# Mutating a minibinder against a thioesterase domain-containing protein

The starting design was a 68-residue minibinder that laid its third strand along a strand of the target, a thioesterase domain-containing protein from unclassified Betaproteobacteria. All structures and binding outcomes here were computed, not measured.

Target sequence: MSAKSESEIRVRFLETDPAGILHFAHYGNYIDIGKNDFFRMLQGRPRKPGDEGVSTVLVQTTFDYKMPARFDDVLIVETKLDFVKNTSFGFDFEIHQKDGGTVVCRAKAVYVCLSLDTKKPTGVPDNIRKIFEAAP

Starting binder: MRRVVERDGARIEVDVRPQPGGPWPFSARASLRIDLPDVVDEERADRLLREAEELLDELYEEFRRANR

Here is the predicted structure of the unmutated complex.
Amino acid sequence: MSAKSESEIRVRFLETDPAGILHFAHYGNYIDIGKNDFFRMLQGRPRKPGDEGVSTVLVQTTFDYKMPARFDDVLIVETKLDFVKNTSFGFDFEIHQKDGGTVVCRAKAVYVCLSLDTKKPTGVPDNIRKIFEAAP
Amino acid sequence: MRRVVERDGARIEVDVRPQPGGPWPFSARASLRIDLPDVVDEERADRLLREAEELLDELYEEFRRANR
């Protein structure tokens, strides 16, 4: 069974433009919330820099915006691991309206694991690797 | 409309285009790729992501105005 988390986010007034449409700039914050909720599901709390001697650094992200979201919409961010490599791992995100399920945005993010000691790429922590390898 | 910005070892690409046949007339894509030197600064990566999102917001608004 694939590991997947869901985060419920209500769009706030300060996140919208004068027409009430969610600024594109805030989607990055929303997938960060999704990532943190994924790790909360996996280990009981968000991942902190330095856990297992490893810091994770975003090196690639894409956003594919399909529909606007507006003030007071309730969105669901679905987060799942897309891949795990030696020193990197990636997430897939889908953001959709809770009511009706309309897809608002699809996103991807790739992180590299860095050793705190050497500041160089290092192996993906076992808990991340094990949950991905256990998926069907 | 497409805009590409390269700086500080990163590439930001934003693109806004008509969405044929969809319930909303436009779609948009933003991407950020950071070259992986020996050391990657997390604060720098976050700043570049925010810049990419802001650039897309600007481009999207320009496209909307041009297509009213």

Binder residues Ala28, Ala30, Leu32 and Ile34 formed backbone hydrogen bonds with target Tyr65, Phe63, Thr61 and Val59, respectively, and binder Arg29 made a salt bridge to target Asp64. The binder's helix covered target Phe24, while its loops reached target Met67 and Lys119. Each step mutated the incumbent, the best design so far. Below, residues belong to the binder unless marked as the target's.

1. For A28W, L36V, L56N and E61R, predicted affinity was compromised. Trp28 kept alanine's strand contacts and Arg61 grazed target His23, but the shorter Val36 left target Val59 and Val112, and polar Asn56 left target Phe24 and Tyr65. Lost hydrophobic contact may have been the cost.

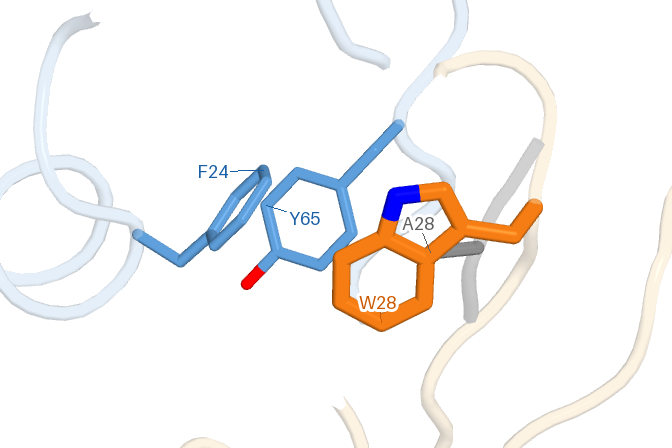
A28W beside target Phe24 and Tyr65, with the old side chain gray, the new one orange and target residues blue. Each close-up shows one of several predicted models, with close polar atoms joined by dashes; the text follows the consensus of the predictions, so the two can differ.

2. The model said that D57N and Y60R weakened the interface. On the helix, Asn57 traded contact with target Phe24 for a hydrogen bond to target His23, and Arg60 added a salt bridge to target Asp17. These polar gains perhaps failed to make up for removing an aromatic ring beside target Phe24.

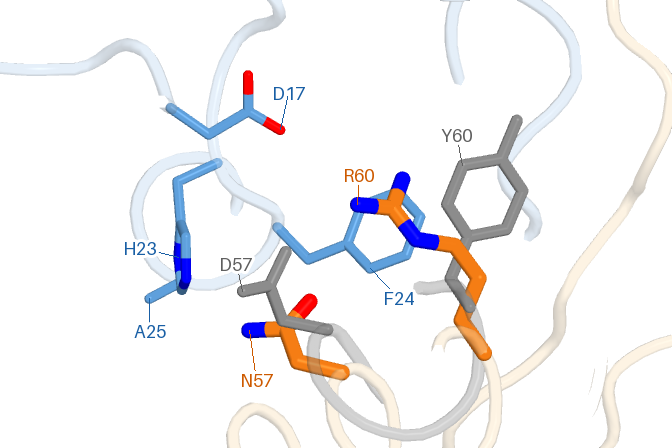
D57N and Y60R with target Asp17, His23, Phe24 and Ala25.

3. A28L, E42R, E53A and D57W made predicted binding weaker. Trp57 spread over target Asp17, His23 and Phe24, but the pose shifted: Leu28 lost its strand pairing, and Ala30 bonded to target Tyr65 instead of Phe63. Arg42 and Ala53 also gave up the glutamates' hydrogen bonds to target Ser55 and Gly28.

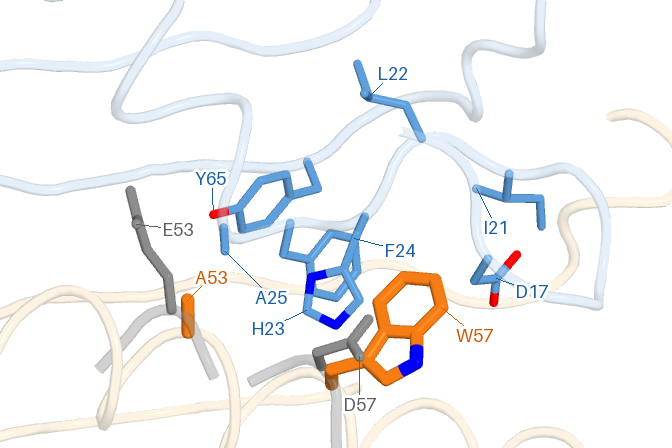
D57W and E53A near target Asp17, His23, Phe24 and Ala25.

4. The I34V and E42H variant was a weaker predicted binder than the incumbent. Val34 preserved the strand contacts with target Val59, although nearby Leu36 lost touch with that residue. His42 hydrogen-bonded to the backbone of target Thr56 in place of Ser55. Either mutation could have been responsible.

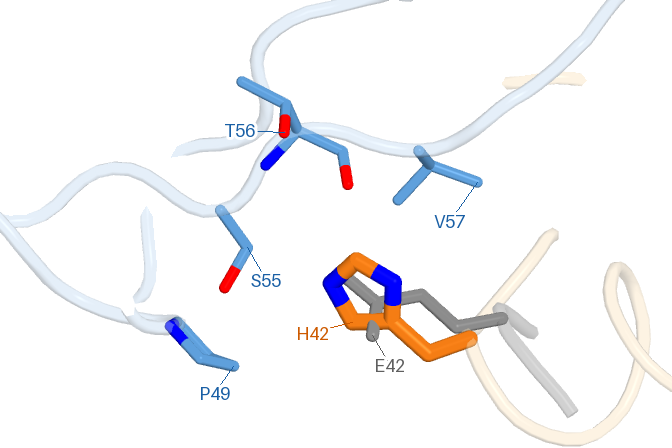
E42H among target Pro49, Ser55, Thr56 and Val57.

5. According to the prediction, the L32M, E42R, A45L and R64E variant bound worse than the incumbent. Met32 met target Thr61 as leucine had, and Leu45 pressed more closely against target Leu58. However, Arg42 lost target Ser55 and Val57, possibly the larger sacrifice, and Glu64 gave up a faint contact with target Asp17 and Ile21.

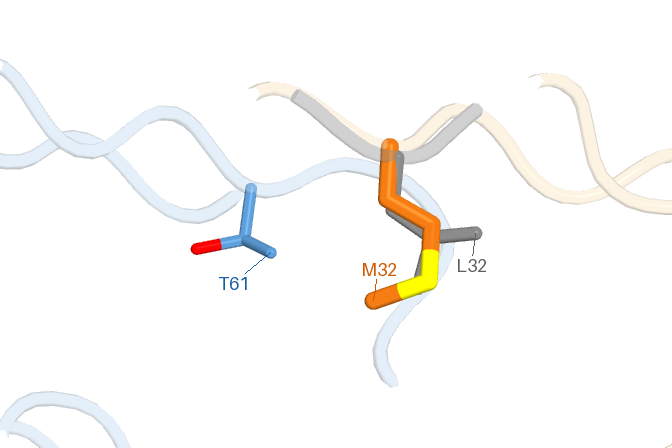
L32M beside target Thr61.

6. Next to the incumbent, the L49M and L56Y variant was predicted to bind worse. On the helix, position 49 moved from target Phe63 to Leu58, and Tyr56 kept target Phe24 but lost Tyr65. Ala28, Ile34 and Leu36 also shed contacts, suggesting that the new side chains disturbed the fit along the strand.

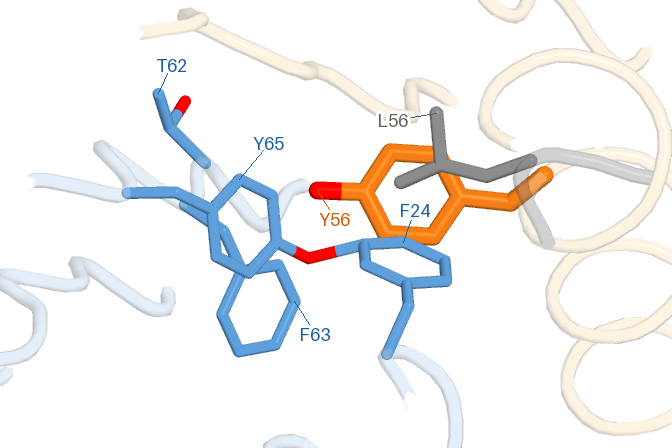
L56Y with target Phe24, Thr62, Phe63 and Tyr65, the old binder overlaid on the new pose.

7. With R29K, L36Y, R50N and Y60K, computed affinity fell. Lys29 still lay against target Asp64 but lacked arginine's salt bridge, and Tyr36 lost the loop's hold on target Val59 and Val112. Both losses plausibly mattered. Lys60 stayed on target Phe24, and position 50 had no lasting contact before or after.

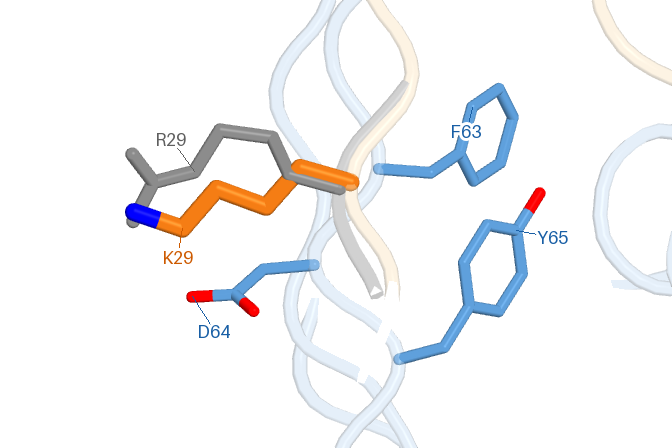
R29K beside target Phe63, Asp64 and Tyr65.

8. The model said that S27G, L32E, D38S and V40A greatly weakened the interface. It could not place this binder reliably, so no new contacts could be read. Putting a charge where Leu32 had met target Thr61 was one suspect, and trimming Val40, which had rested on target Val57, was another.

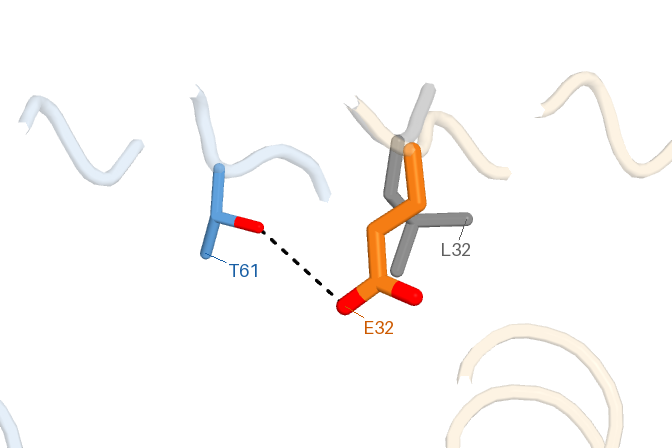
L32E with target Thr61.

9. W24P and D57N made predicted binding far stronger, and this variant became the incumbent. The pose shifted. Pro24 released target Met67 and Pro68, which Phe26 took over, while Val39 reached target Lys120. Neutral Asn57 lay against target Phe24 and Ala25, where aspartate had met only Phe24. Since D57N had also appeared in step 2, the loop proline or the combination may have mattered, but neither mutation was tested alone.

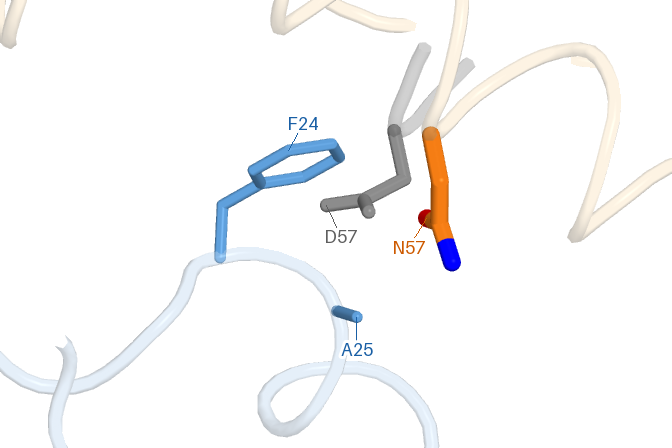
D57N with target Phe24 and Ala25, the old binder overlaid on the new pose.

10. The I34V and E61P variant was a far weaker predicted binder than the incumbent. Pro61 lost glutamate's hydrogen bond to target His23, and the pose moved, breaking the strand pairing at positions 28, 30 and 34. Proline cannot donate a backbone hydrogen bond and may have distorted the helix, whereas Val34 had stayed paired in step 4.

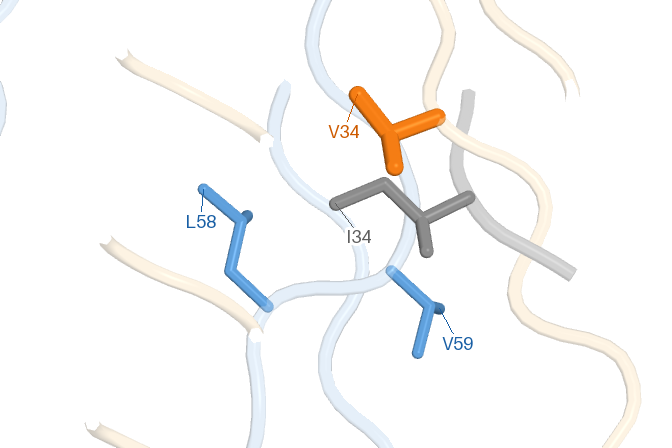
I34V beside target Leu58 and Val59.

11. According to the prediction, the P23E, E42S, N57K and Y60F variant bound about as well as the incumbent, which was retained. Ser42 lost its hydrogen bond to target Ser55 and Lys57 only brushed target Phe24, but loop residue Glu23 gained a backbone bond to target Lys66. Phe60 kept target Phe24 and Tyr65, suggesting that tyrosine's hydroxyl was dispensable.

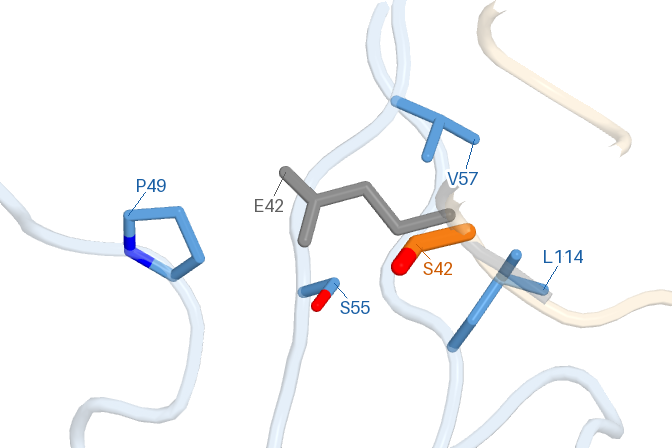
E42S among target Pro49, Ser55, Val57 and Leu114.

12. Compared with the incumbent, the Q19N and A45V variant was expected to bind worse. Asn19 replaced a faint loop contact with a hydrogen bond to the backbone of target Tyr65, and Val45 met target Val57 as alanine had. The contacts did not explain the decline, though valine generally suits helices less well than alanine.

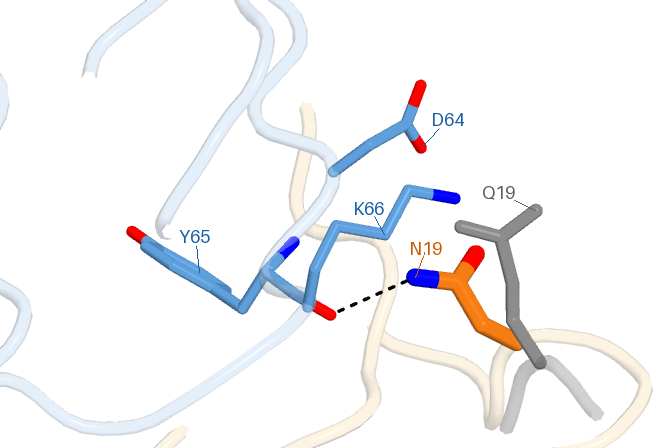
Q19N near target Asp64, Tyr65 and Lys66.

13. For A45F and L49W, predicted affinity was reduced. These helix positions had touched target Val57 and Leu58, respectively. Phe45 now spanned target Val57 to Val59, and Trp49 covered target Leu58, Val59 and Thr61. The broader contact did not pay, perhaps because two large rings crowded the space between helix and target strand.

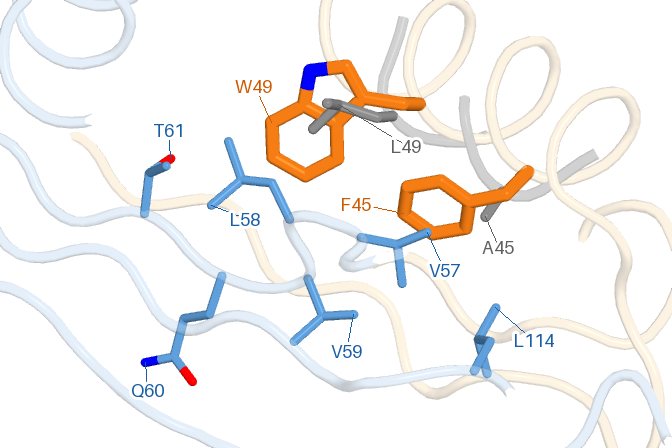
L49W and A45F along target Val57 to Thr61 and Leu114.

14. The model said that Q19L, P23E, V40I and N57D left the interface about as strong, so the incumbent stayed. Leu19 settled against target Asp64, and Ile40 kept valine's contact with target Leu114 and backbone bond to target Lys119. Glu23 left target Met67, and Asp57 loosened from target Phe24 and Ala25. Small gains and losses may have cancelled.

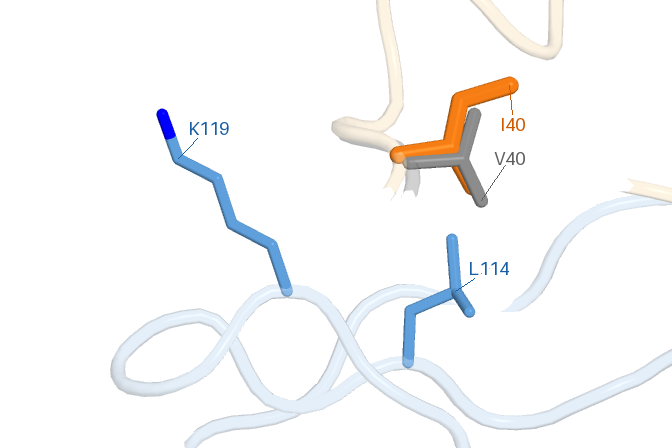
V40I with target Leu114 and Lys119.

15. F26E and A28Y made predicted binding far weaker, with a different pose. Phe26 had covered target Ile21, Met67 and Pro68, but Glu26 held only Met67, and Tyr28 lost the backbone bond to target Tyr65. A charge on that greasy patch was a plausible cause, though not an isolated one.

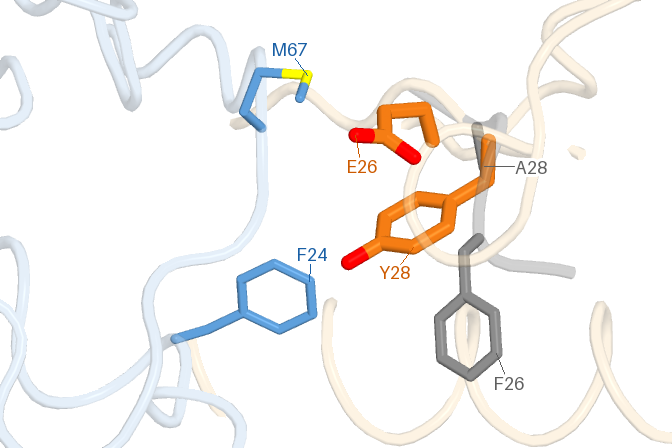
F26E and A28Y with target Phe24 and Met67, the old binder overlaid on the new pose.

16. The A28K, L32A, D41Y and L49I variant was a far weaker predicted binder than the incumbent. Ala32 stayed paired but lost leucine's contact with target Gln60, and Glu42 slipped from target Pro49. Lys28 added contact with target Tyr65, while Tyr41 and Ile49 kept their partners. Shrinking Leu32 may have left a gap, but the contacts hardly explained so large a drop.

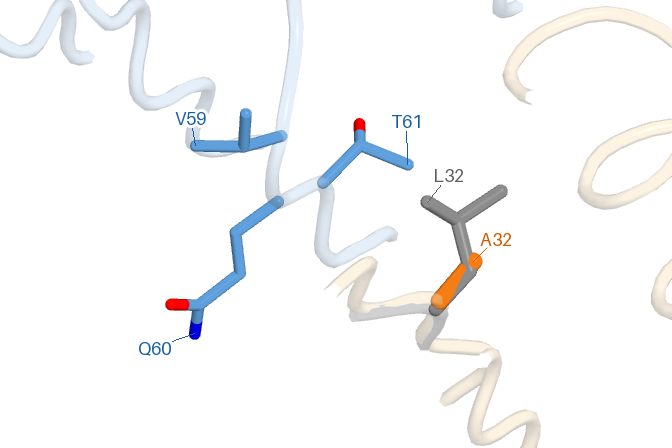
L32A beside target Val59, Gln60 and Thr61.

17. According to the prediction, the V40I and E42D variant bound much like the incumbent and did not replace it. Ile40 again reproduced valine's contacts. The shorter Asp42 no longer reached target Pro49 but kept the hydrogen bond to target Ser55, so both conservative changes seemed tolerated.

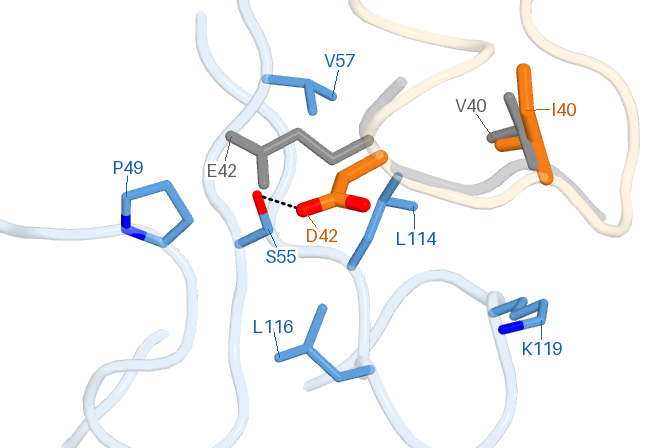
E42D and V40I near target Pro49, Ser55, Leu114 and Lys119.

18. Next to the incumbent, the Q19L, A28Y, Y60I and R64K variant was predicted to bind better, and it was carried forward. Tyr28 kept the backbone bond to target Tyr65 and added side-chain contact, while Ile60 left that residue but stayed on target Phe24. Leu19 again met target Asp64. Lys64 forfeited arginine's salt bridge to target Asp17. The ring at position 28 may have helped, but step 15 suggested that its value depended on the accompanying mutations.

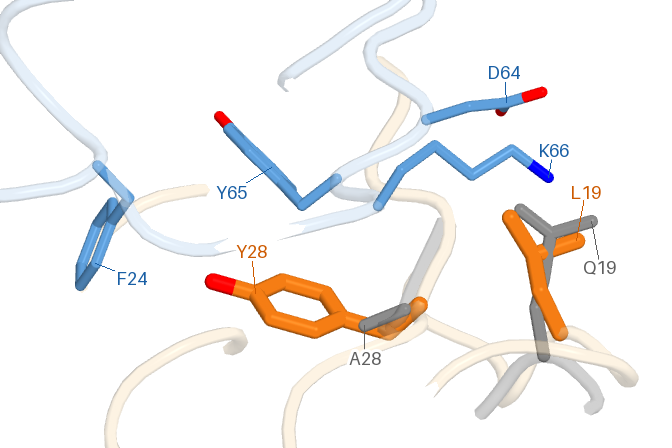
A28Y and Q19L with target Phe24, Asp64, Tyr65 and Lys66.

The best design overall came from step 18 and carried Q19L, W24P, A28Y, D57N, Y60I and R64K. It had a confidently modelled interface and was predicted to bind far better than the start.

Final binder: MRRVVERDGARIEVDVRPLPGGPPPFSYRASLRIDLPDVVDEERADRLLREAEELLNELIEEFKRANR

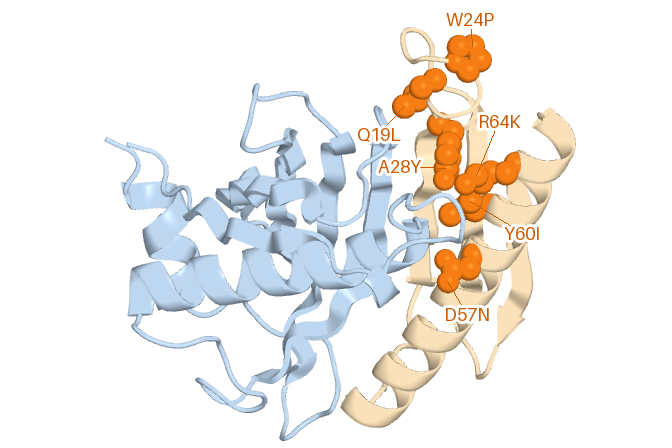
The final complex, with the target pale blue, the binder pale orange and side chains that differ from the start as orange spheres.

## What the target wants from a binder

Because mutations always came in groups, preferences at single positions remained inferences. Above all, the predictions favored an intact strand pairing between binder positions 28, 30, 32 and 34 and target Tyr65, Phe63, Thr61 and Val59. Along that strand they favored Arg29 for target Asp64, Leu32 against target Gln60 and, in the final context, Tyr28 against target Tyr65.

In the loops, they favored leucine at 19, proline at 24, phenylalanine at 26, leucine at 36 near target Val59, and valine or isoleucine at 40 against target Leu114. On the helix, they favored Ala45 and Leu49 over target Val57 and Leu58, with Asn57 and a hydrophobic residue at 60 on target Phe24. Glutamate or aspartate at 42 suited target Ser55, although serine was tolerated in one combination.

The predictions argued against charge at 26 or 32, alanine at 32, arginine at 42, paired bulky rings at 45 and 49, and proline at 61 within the helix. Extra contacts alone did not reliably improve predicted binding.